The target is a DUF2007 domain-containing protein from Bacteroidota.

Target sequence: MENDWKRIKIFTNAIEAEIVKQMLEENGIPAVVLNKQDSSYLFGKIELYVNENAIEIAERLIEEAEGDR

Starting nanobody binder, numbered sequentially along its chain: QVQLQESGGGLVQAGGSLRLSCAASGRTIRHYNMGWFRQAPGKEREFVAAIRSSDGNTYDADSVKGRFAISRDNAKNTVYLQMNSLKPEDTAVYYCAADMSDLPLTDPDDVQYWGQGTQVTVSS

Backbone model:
């Protein structure tokens, strides 16, 4: 397969994961959110994936979006 | 890409101290959770200590609590593990680790970037 999806960030908040996904897509980077929580948004992991060829730029965009926080 | 290089390992007598360093390159570690894991021969890699990027909180494995302390220096792009009161059972290869996560980096399956490891040997 030409496109390997790699996990680049784990969230505990689904809203934050969707915000970051939308930011990546607005910058031309396809992204996928996998919710691996059980029956609760507060328990488990929410994983954000991008294609392996986009990891460096996706991490840079996430870093810039987080800024000085 | 984040590249991690550990240093500071060696041979030390039981009860002694060591300070491990993990120099990061490629990116600033400001936004990464950093952690230390270790692997003794014939065992799986196990969590030792972590520092979460969002709040700077630290987490320690029960086996090292009160003896080891993780810290970071973002200006030097470096993470440290201060190891005090060392015991022979602390003998292992120690690995620096990093990920981007809201969770502290305590699960080796969550690690995005591993260092190459540094040997710590504690003689009795």
């Amino acid at each position: 397969m030409e496109n390997d999806w790699k996990r680049i960030k784990i969230f505990t908040n689904a809203i934050e994961a969707e915000i970051v996904k939308q930011m990546l897509e607005e910058n031309g980077i396809p992204a996928v959110v996998l919710n691996k929580q059980d029956s609760s948004y507060l328990f488990g992991k929410i994983e954000l994936y991008v294609n392996e060829n986009a990891i460096e730029i996706a991490e840079r965009l996430i870093e810039e979006a987080e800024g000085d926080r | 890409q984040v590249q991690l290089q550990e240093s500071g390992g060696g041979l030390v007598q039981a009860g002694g101290s060591l300070r491990l360093s993990c120099a990061a390159s490629g990116r600033t570690i400001r936004h990464y959770n950093m952690g230390w894991f270790r692997q003794a021969p014939g065992k799986e890699r196990e969590f030792v200590a972590a520092i979460r990027s969002s709040d700077g909180n630290t987490y320690d494995a029960d086996s090292v609590k009160g003896r080891f302390a993780i810290s970071r220096d973002n200006a030097k792009n470096t993470v440290y593990l201060q190891m005090n009161s060392l015991k022979p059972e602390d003998t292992a290869v120690y690995y620096c680790a990093a990920d981007m996560s809201d969770l502290p980096l305590t699960d080796p399956d969550d690690v995005q970037y591993w260092g190459q490891g540094t040997q710590v040997t504690v003689s009795s």

All the structures and binding effects described here come from computer prediction, and none from a laboratory measurement.

The first candidate makes three substitutions in the binder's CDR3 loop: M100->F, D102->E and Q112->L. In the starting design, M100 packs against the target's K9 and I62, and D102 against its F11 and T12. Both form backbone hydrogen bonds with target I10, while Q112 holds target I8. Do these changes affect binding? They seem to: predicted binding weakens, so the starting design remains the parent, the best design so far. The candidate has no reliable pose, and the loss cannot be assigned to any one substitution.

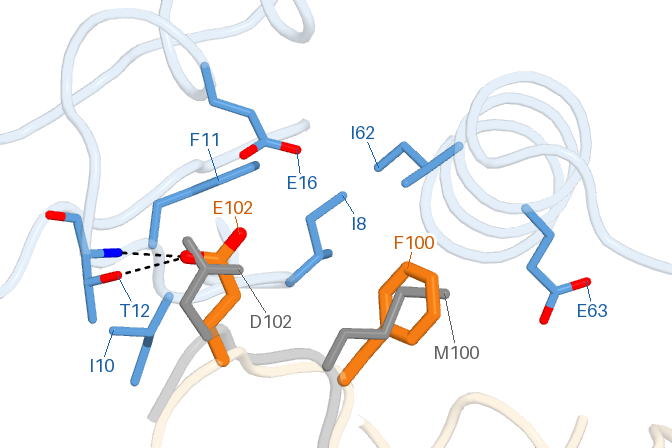
D102->E and M100->F near target I10, F11, T12 and I62, with old side chains gray, new ones orange and target residues blue. Each close-up shows one of several predicted models, with close polar atoms joined by dashes; the text goes by what most predictions agree on, which may be fewer bonds.

Binder Y113, in CDR3, hydrogen-bonds to E59 on a target helix. Does Y113->W make the binder stickier? No, it is predicted to be less sticky. Its placement becomes uncertain, perhaps because the larger tryptophan lacks the hydroxyl that lets tyrosine reach the glutamate.

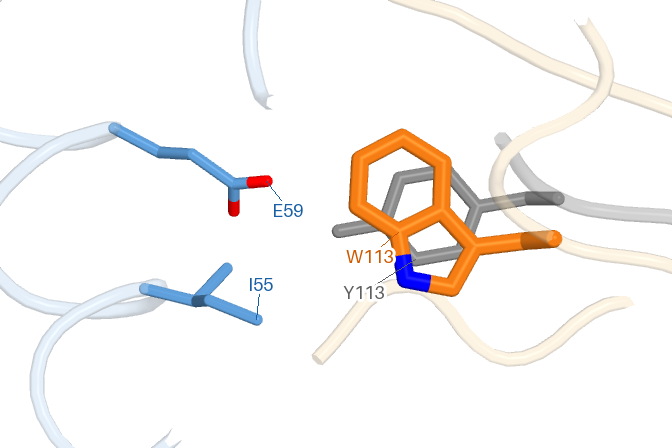
Y113->W beside target I55 and E59.

Binder D107, also in CDR3, forms a salt bridge with K45 in a target loop. Does D107->E enhance binding? No, predicted binding is essentially unaltered, and the parent stays. The longer glutamate gives up the bridge and only grazes target Y41, which suggests that this particular charge pair is dispensable.

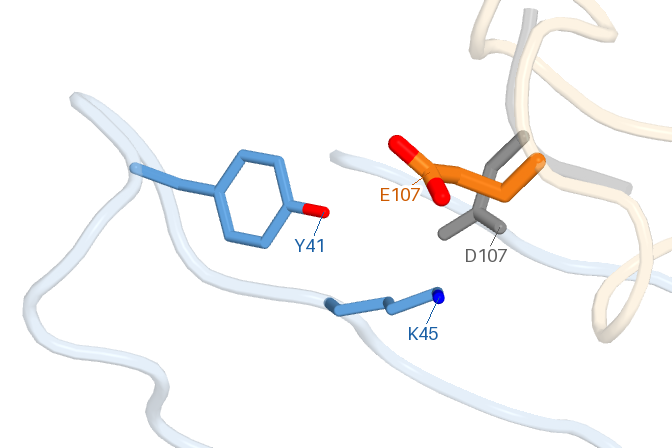
D107->E with target Y41 and K45.

Nearby, binder D110 also pairs with target K45, rests against target I10 and makes a backbone hydrogen bond with target R7. Does D110->M affect binding? It seems to: computed binding weakens. No dependable pose emerges, but methionine cannot form a salt bridge, so this acid may matter more than the one at 107.

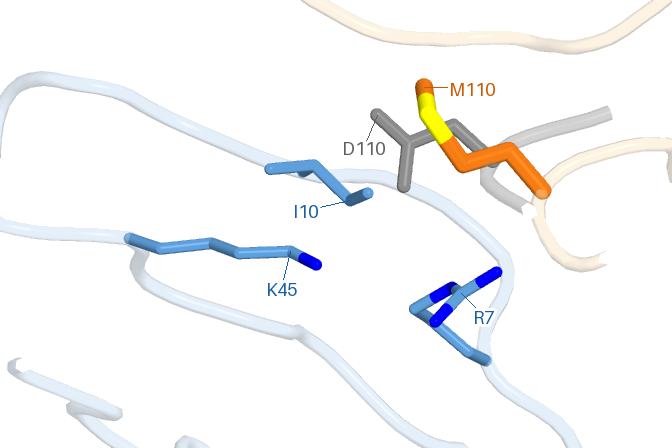
D110->M among target R7, I10 and K45.

The next candidate combines Y32->E in CDR1 with S101->A and Q112->R in CDR3. Binder Y32 hydrogen-bonds to target E59, S101 brushes target K9 and I10, and Q112 bonds to the backbone of target I8. Is this binder stickier? No, it is predicted to be far less sticky, with no trustworthy pose. Placing an acid near target E59 could cause repulsion, though the other substitutions may contribute.

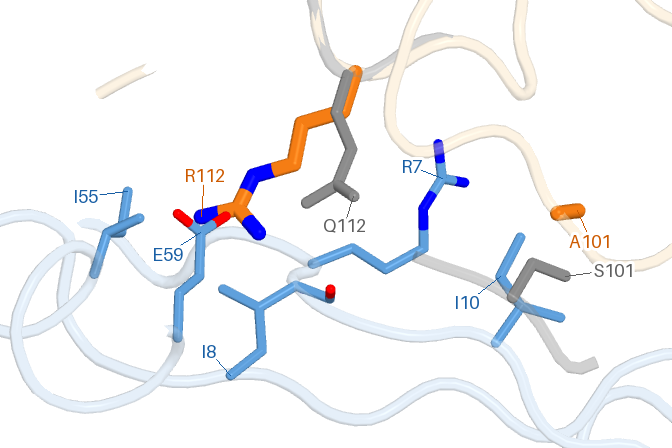
Q112->R and S101->A, overlaid on the parent's pose, near target R7, I8, I10 and E59.

Binder R27, in CDR1, forms a salt bridge with target E59 and also contacts target E56 and R60. In CDR3, L103 lies against target T12 and K45, and D109 has a backbone hydrogen bond with target R7. Does the variant with R27->E, L103->F and D109->W enhance binding? No, it greatly reduces predicted binding. The model cannot place it securely. Reversing a charge beside an acidic helix is a plausible cause, but two new bulky rings cloud that reading.

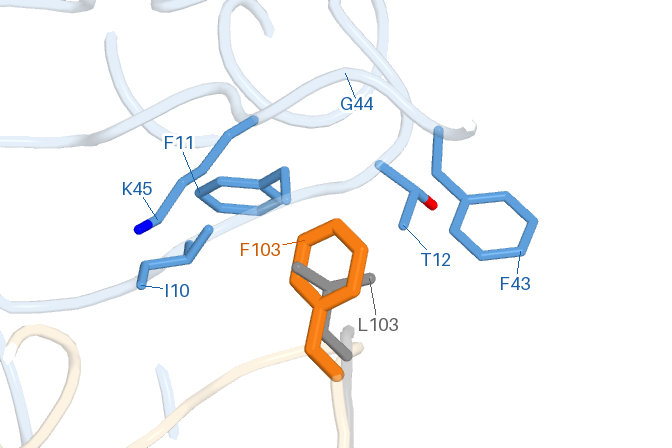
L103->F near target T12, F43, G44 and K45.

Now take R27->K with M100->S, replacing the binder's partner for target E59 and the methionine that lies on target K9 and I62. Does the pair affect binding? It seems to: modelled binding weakens sharply, and the pose is unresolved. Lysine keeps the charge but has fewer hydrogen-bond donors than arginine, while serine offers little packing surface. Either could be responsible.

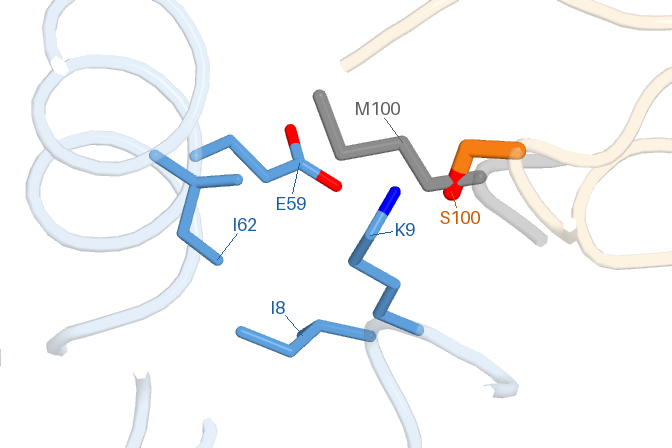
M100->S near target I8, K9, E59 and I62.

Binder T28, in CDR1, only skims target E63, whereas M100 and D102 lie along the target strand around I10. Do T28->R, M100->W and D102->W make the binder stickier? No, the prediction is far less sticky. Two tryptophans may crowd the backbone pairing with that strand, although without a credible pose this is conjecture.

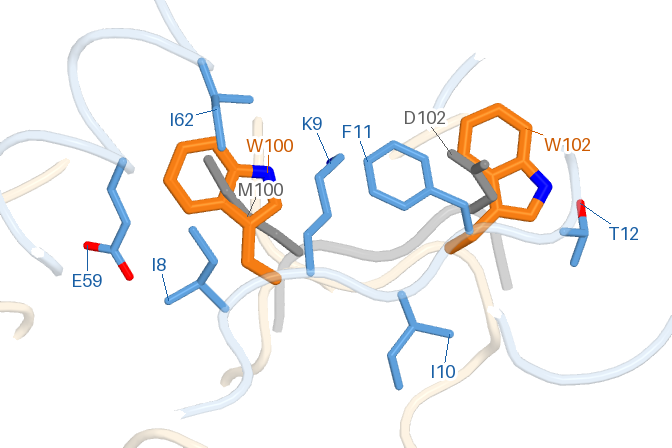
M100->W and D102->W along target residues I8 to T12.

Binder D102 hydrogen-bonds to the backbone of target I10 and T12, and Y113 to target E59. Does the D102->E and Y113->T variant enhance binding? No, it reduces predicted binding and leaves the pose in doubt. Threonine keeps a hydroxyl but is probably too short to reach the target's glutamate. The effect of lengthening residue 102 cannot be separated out.

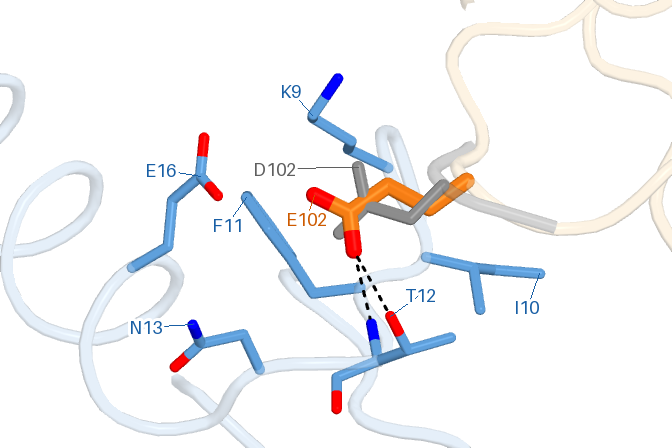
D102->E near target I10, F11, T12 and E16.

Binder D99, in CDR3, makes only glancing contact with target I10. Does D99->L affect binding? It seems to: predicted binding improves, and this candidate becomes the parent. Leucine packs against I10, and a hydrocarbon side chain is likely a better neighbor for isoleucine than a charged group that prefers water. Binder S101 gains a hydrogen bond to the I10 backbone, and binder D110 gains a salt bridge with target R7, while binder D109 loses its bond to R7.

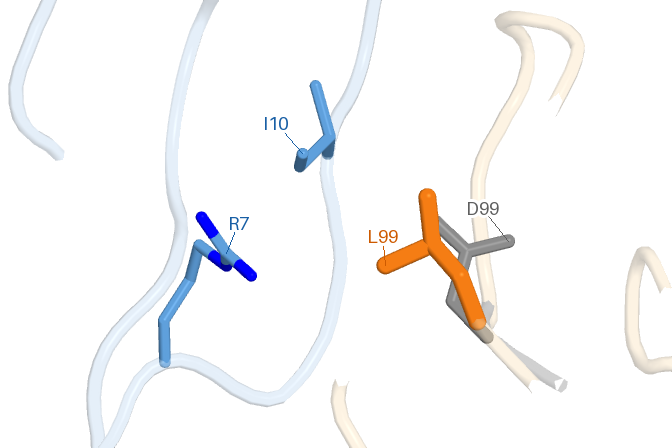
D99->L beside target R7 and I10.

In this parent, binder D102 still contacts target I10, F11 and T12, and sits close to the like charge of target E16. Does D102->L make the binder stickier? No, it is computed to be much less sticky, with no settled pose. Removing a possible repulsion is not enough. Aspartate may help shape the CDR3 loop, but the contacts do not establish the cause.

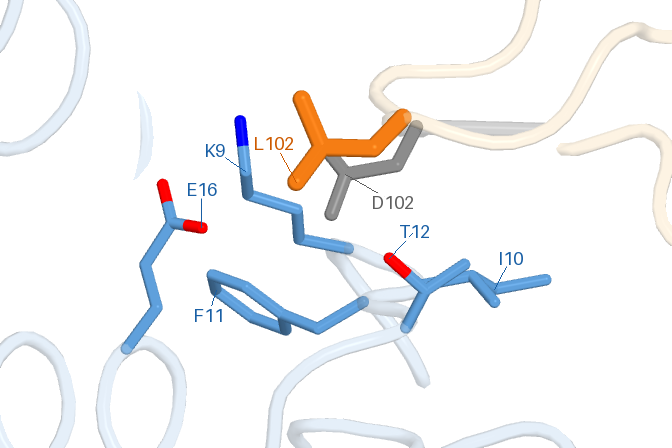
D102->L near target I10, F11, T12 and E16.

Binder L103 now rests on target T12, and D110 forms salt bridges with both target R7 and K45. Does the L103->K and D110->Y variant enhance binding? No, it sharply reduces predicted binding, and no convincing pose is found. Together the substitutions remove an acid and add a base near positive target residues, which probably spoils the charge match.

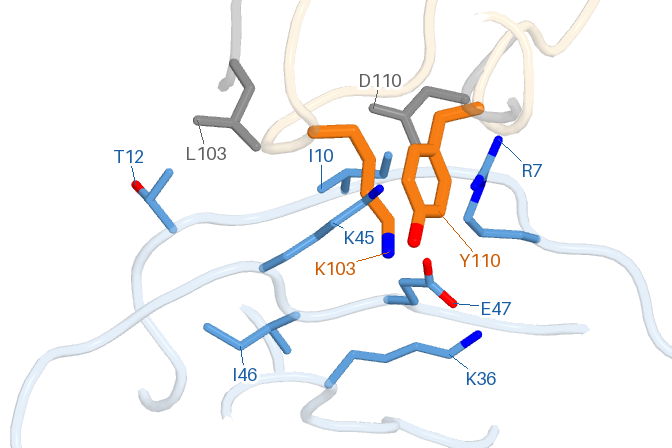
D110->Y and L103->K, overlaid on the parent's pose, near target R7, I10, T12 and K45.

Binder S53, in CDR2, has no consistent contact with the target, while S101 packs against target I10 and bonds to its backbone. Do S53->N and S101->I affect binding? They seem to: predicted binding weakens greatly. The pose is uncertain. Isoleucine brings branched bulk and no hydroxyl to a close contact, making it the likelier cause, though it is not tested alone.

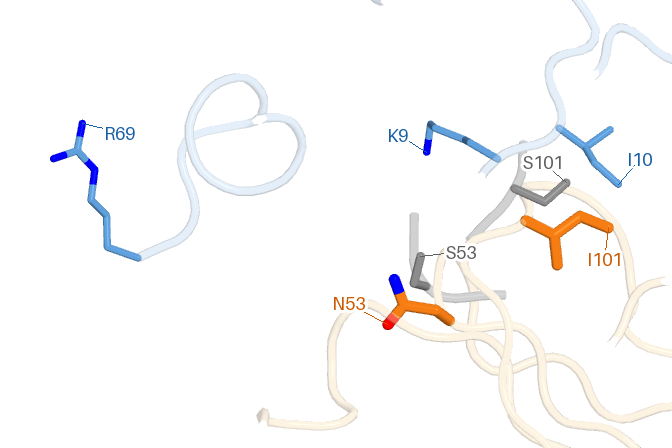
S101->I and S53->N with target K9, I10 and R69.

The binder's Y32 and Y113 both hydrogen-bond to target E59. Do Y32->S and Y113->H make it stickier? No, it is predicted to be far less sticky and cannot be placed with confidence. Both replacements can form hydrogen bonds, but both are shorter than tyrosine, so reach may matter as much as polarity.

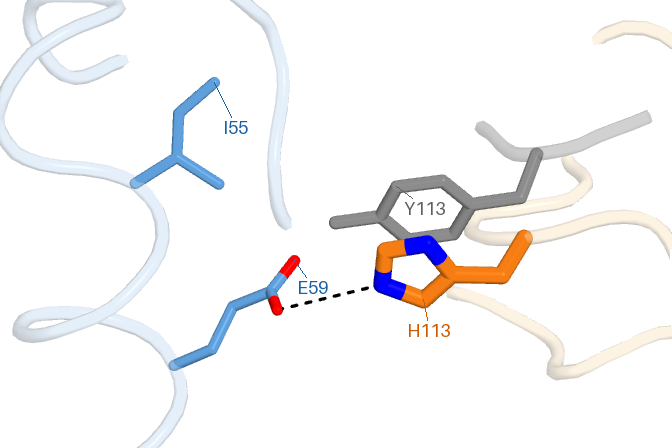
Y113->H beside target I55 and E59.

Binder L99 and S101 both lie against target I10, with the serine also bonding to its backbone. Does the L99->M and S101->W variant enhance binding? No, it greatly reduces computed binding, with no reliable pose. Methionine is a modest change from leucine, so the much larger tryptophan is the more natural suspect, although the pair cannot prove it.

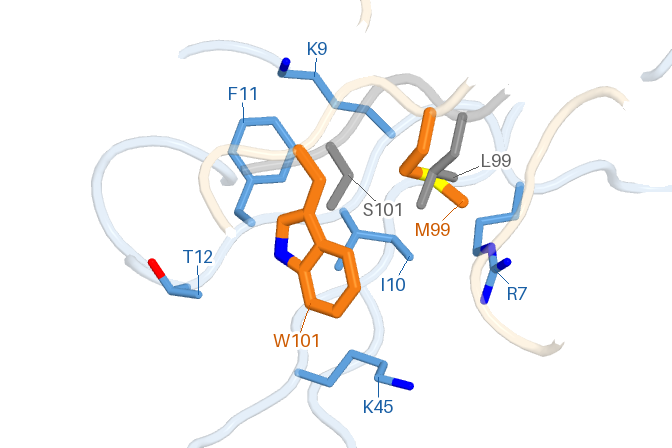
S101->W and L99->M near target R7, K9, I10 and F11.

Return to binder D110, which touches target I10 and bridges to target R7 and K45. Does D110->L affect binding? It seems to: predicted binding weakens greatly. Leucine keeps the backbone bond with R7 and the packing on I10, and binder L103 also comes to rest on I10. Both salt bridges disappear, however. Together with the methionine result, this suggests that hydrophobic contact cannot replace the negative charge here.

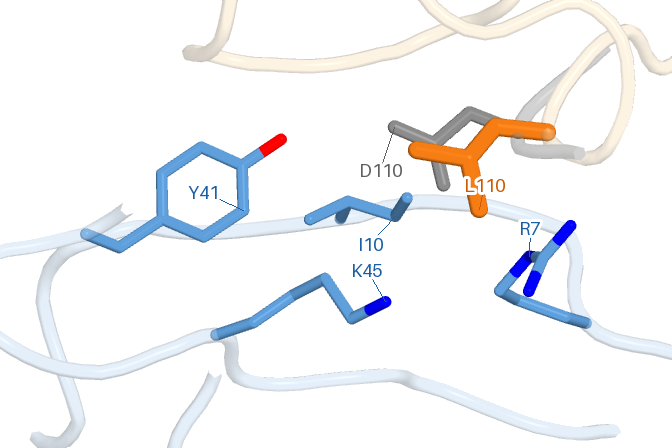
D110->L among target R7, I10, Y41 and K45.

Binder R30, in CDR1, now just grazes target R69. M100 sits on target K9 and I62 with its backbone paired to target I10, and L103 touches target T12. Do R30->S, M100->H and L103->I make the binder stickier? Yes, it is predicted to be stickier, and all three pass into the new parent.

Serine packs against R69, and isoleucine rests on I10. Histidine keeps the K9 contact and backbone pairing and adds a hydrogen bond to target E66. Binder Q1 and R27 gain bonds with target E56, while binder D102 loses its contacts with target F11 and T12. The new polar bond and the removal of a positive charge near R69 could both help, but no substitution earns the credit alone.

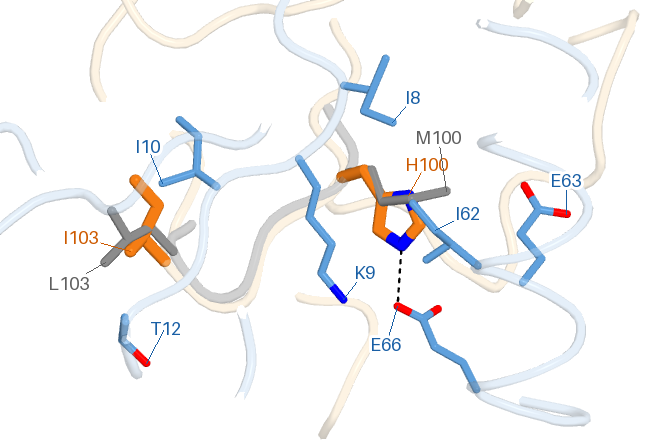
M100->H and L103->I near target K9, I10, T12, I62 and E66.

Binder R27 now forms salt bridges with target E56 and E63 and lies along target E59 and R60. Does R27->N enhance binding? No, it reduces predicted binding. Asparagine only brushes E59 and E63, and binder Q1 loses its backbone bond with E56. A short, neutral side chain seems a poor substitute for a long, positive one on this acidic helix.

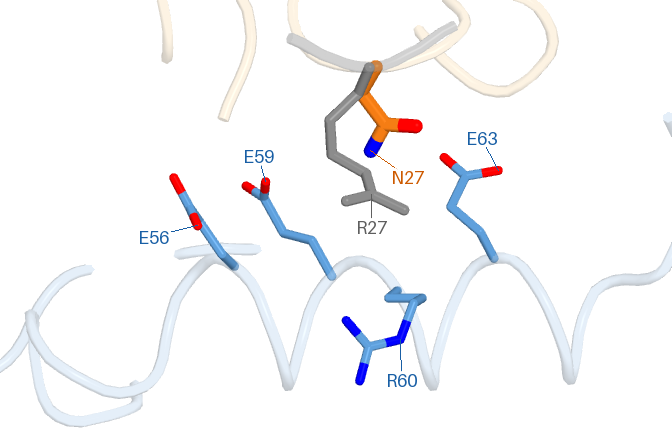
R27->N facing target E56, E59, R60 and E63.

Binder T28 has no steady target contact in this parent, while Q112 packs against target I8 and hydrogen-bonds to its backbone and to target E59. Do T28->N and Q112->L affect binding? They seem to: predicted binding improves, and both are kept.

Asparagine just reaches target E63, while leucine trades glutamine's hydrogen bonds for packing against target R7 and I8. Binder H100 gains a bond to target K9, and binder D107 bridges to target K45. The backbone bond with R7 passes from binder D110 to D109, and binder I103 leaves target I10. Leucine's hydrophobic fit is a plausible explanation, though it is not isolated. The same substitution appears in the weaker first candidate, so its companions and parent evidently matter.

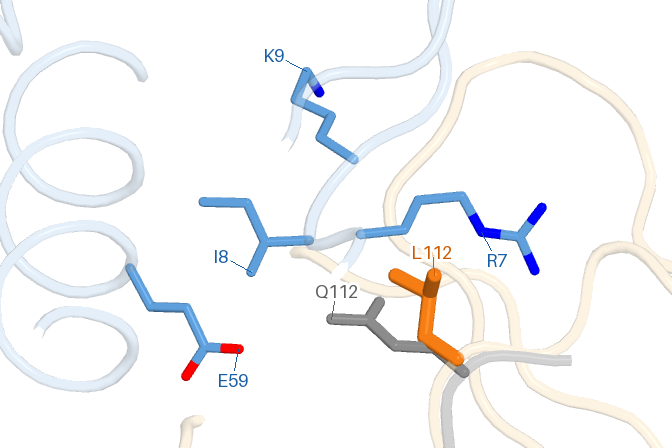
Q112->L beside target R7, I8, K9 and E59.

This last candidate is the best overall. It carries T28->N, R30->S, D99->L, M100->H, L103->I and Q112->L, has a confidently modelled interface, and is predicted to bind far better than the starting design.

Final sequence: QVQLQESGGGLVQAGGSLRLSCAASGRNISHYNMGWFRQAPGKEREFVAAIRSSDGNTYDADSVKGRFAISRDNAKNTVYLQMNSLKPEDTAVYYCAALHSDIPLTDPDDVLYWGQGTQVTVSS

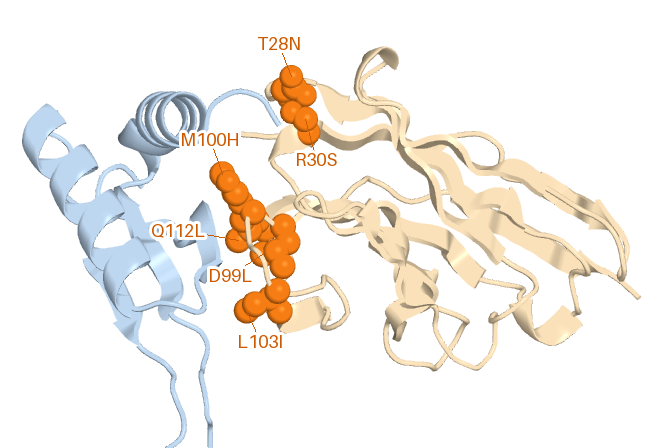
The whole final complex, with the target pale blue, the binder pale orange and the side chains that differ from the start shown as orange spheres.

The predictions favor a binder that pairs its CDR3 backbone with the target strand from R7 to I10 and covers that strand's isoleucines with moderately sized hydrophobic side chains. Leucine at binder position 99, against target I10, is the clearest gain. Leucine at 112, against target I8, and histidine at 100, between target K9 and E66, are supported only in combination. Small serine at 101 appears to suit the close approach to the strand.

Around that core, the predictions favor matched charges and long polar side chains. The binder needs an acid at 110 for target K45, arginine at 27 for the acidic helix, and tyrosine at 113 for target E59. Binder Y32 and H31 also hydrogen-bond to that helix, at E63 and E66 in the final model. Aspartate at 102 is worth keeping, although its contacts do not explain why. The changes to avoid, on these predictions, are stripping the charge from 27 or 110, replacing the two tyrosines, and crowding positions 100 to 102 with large hydrophobic side chains.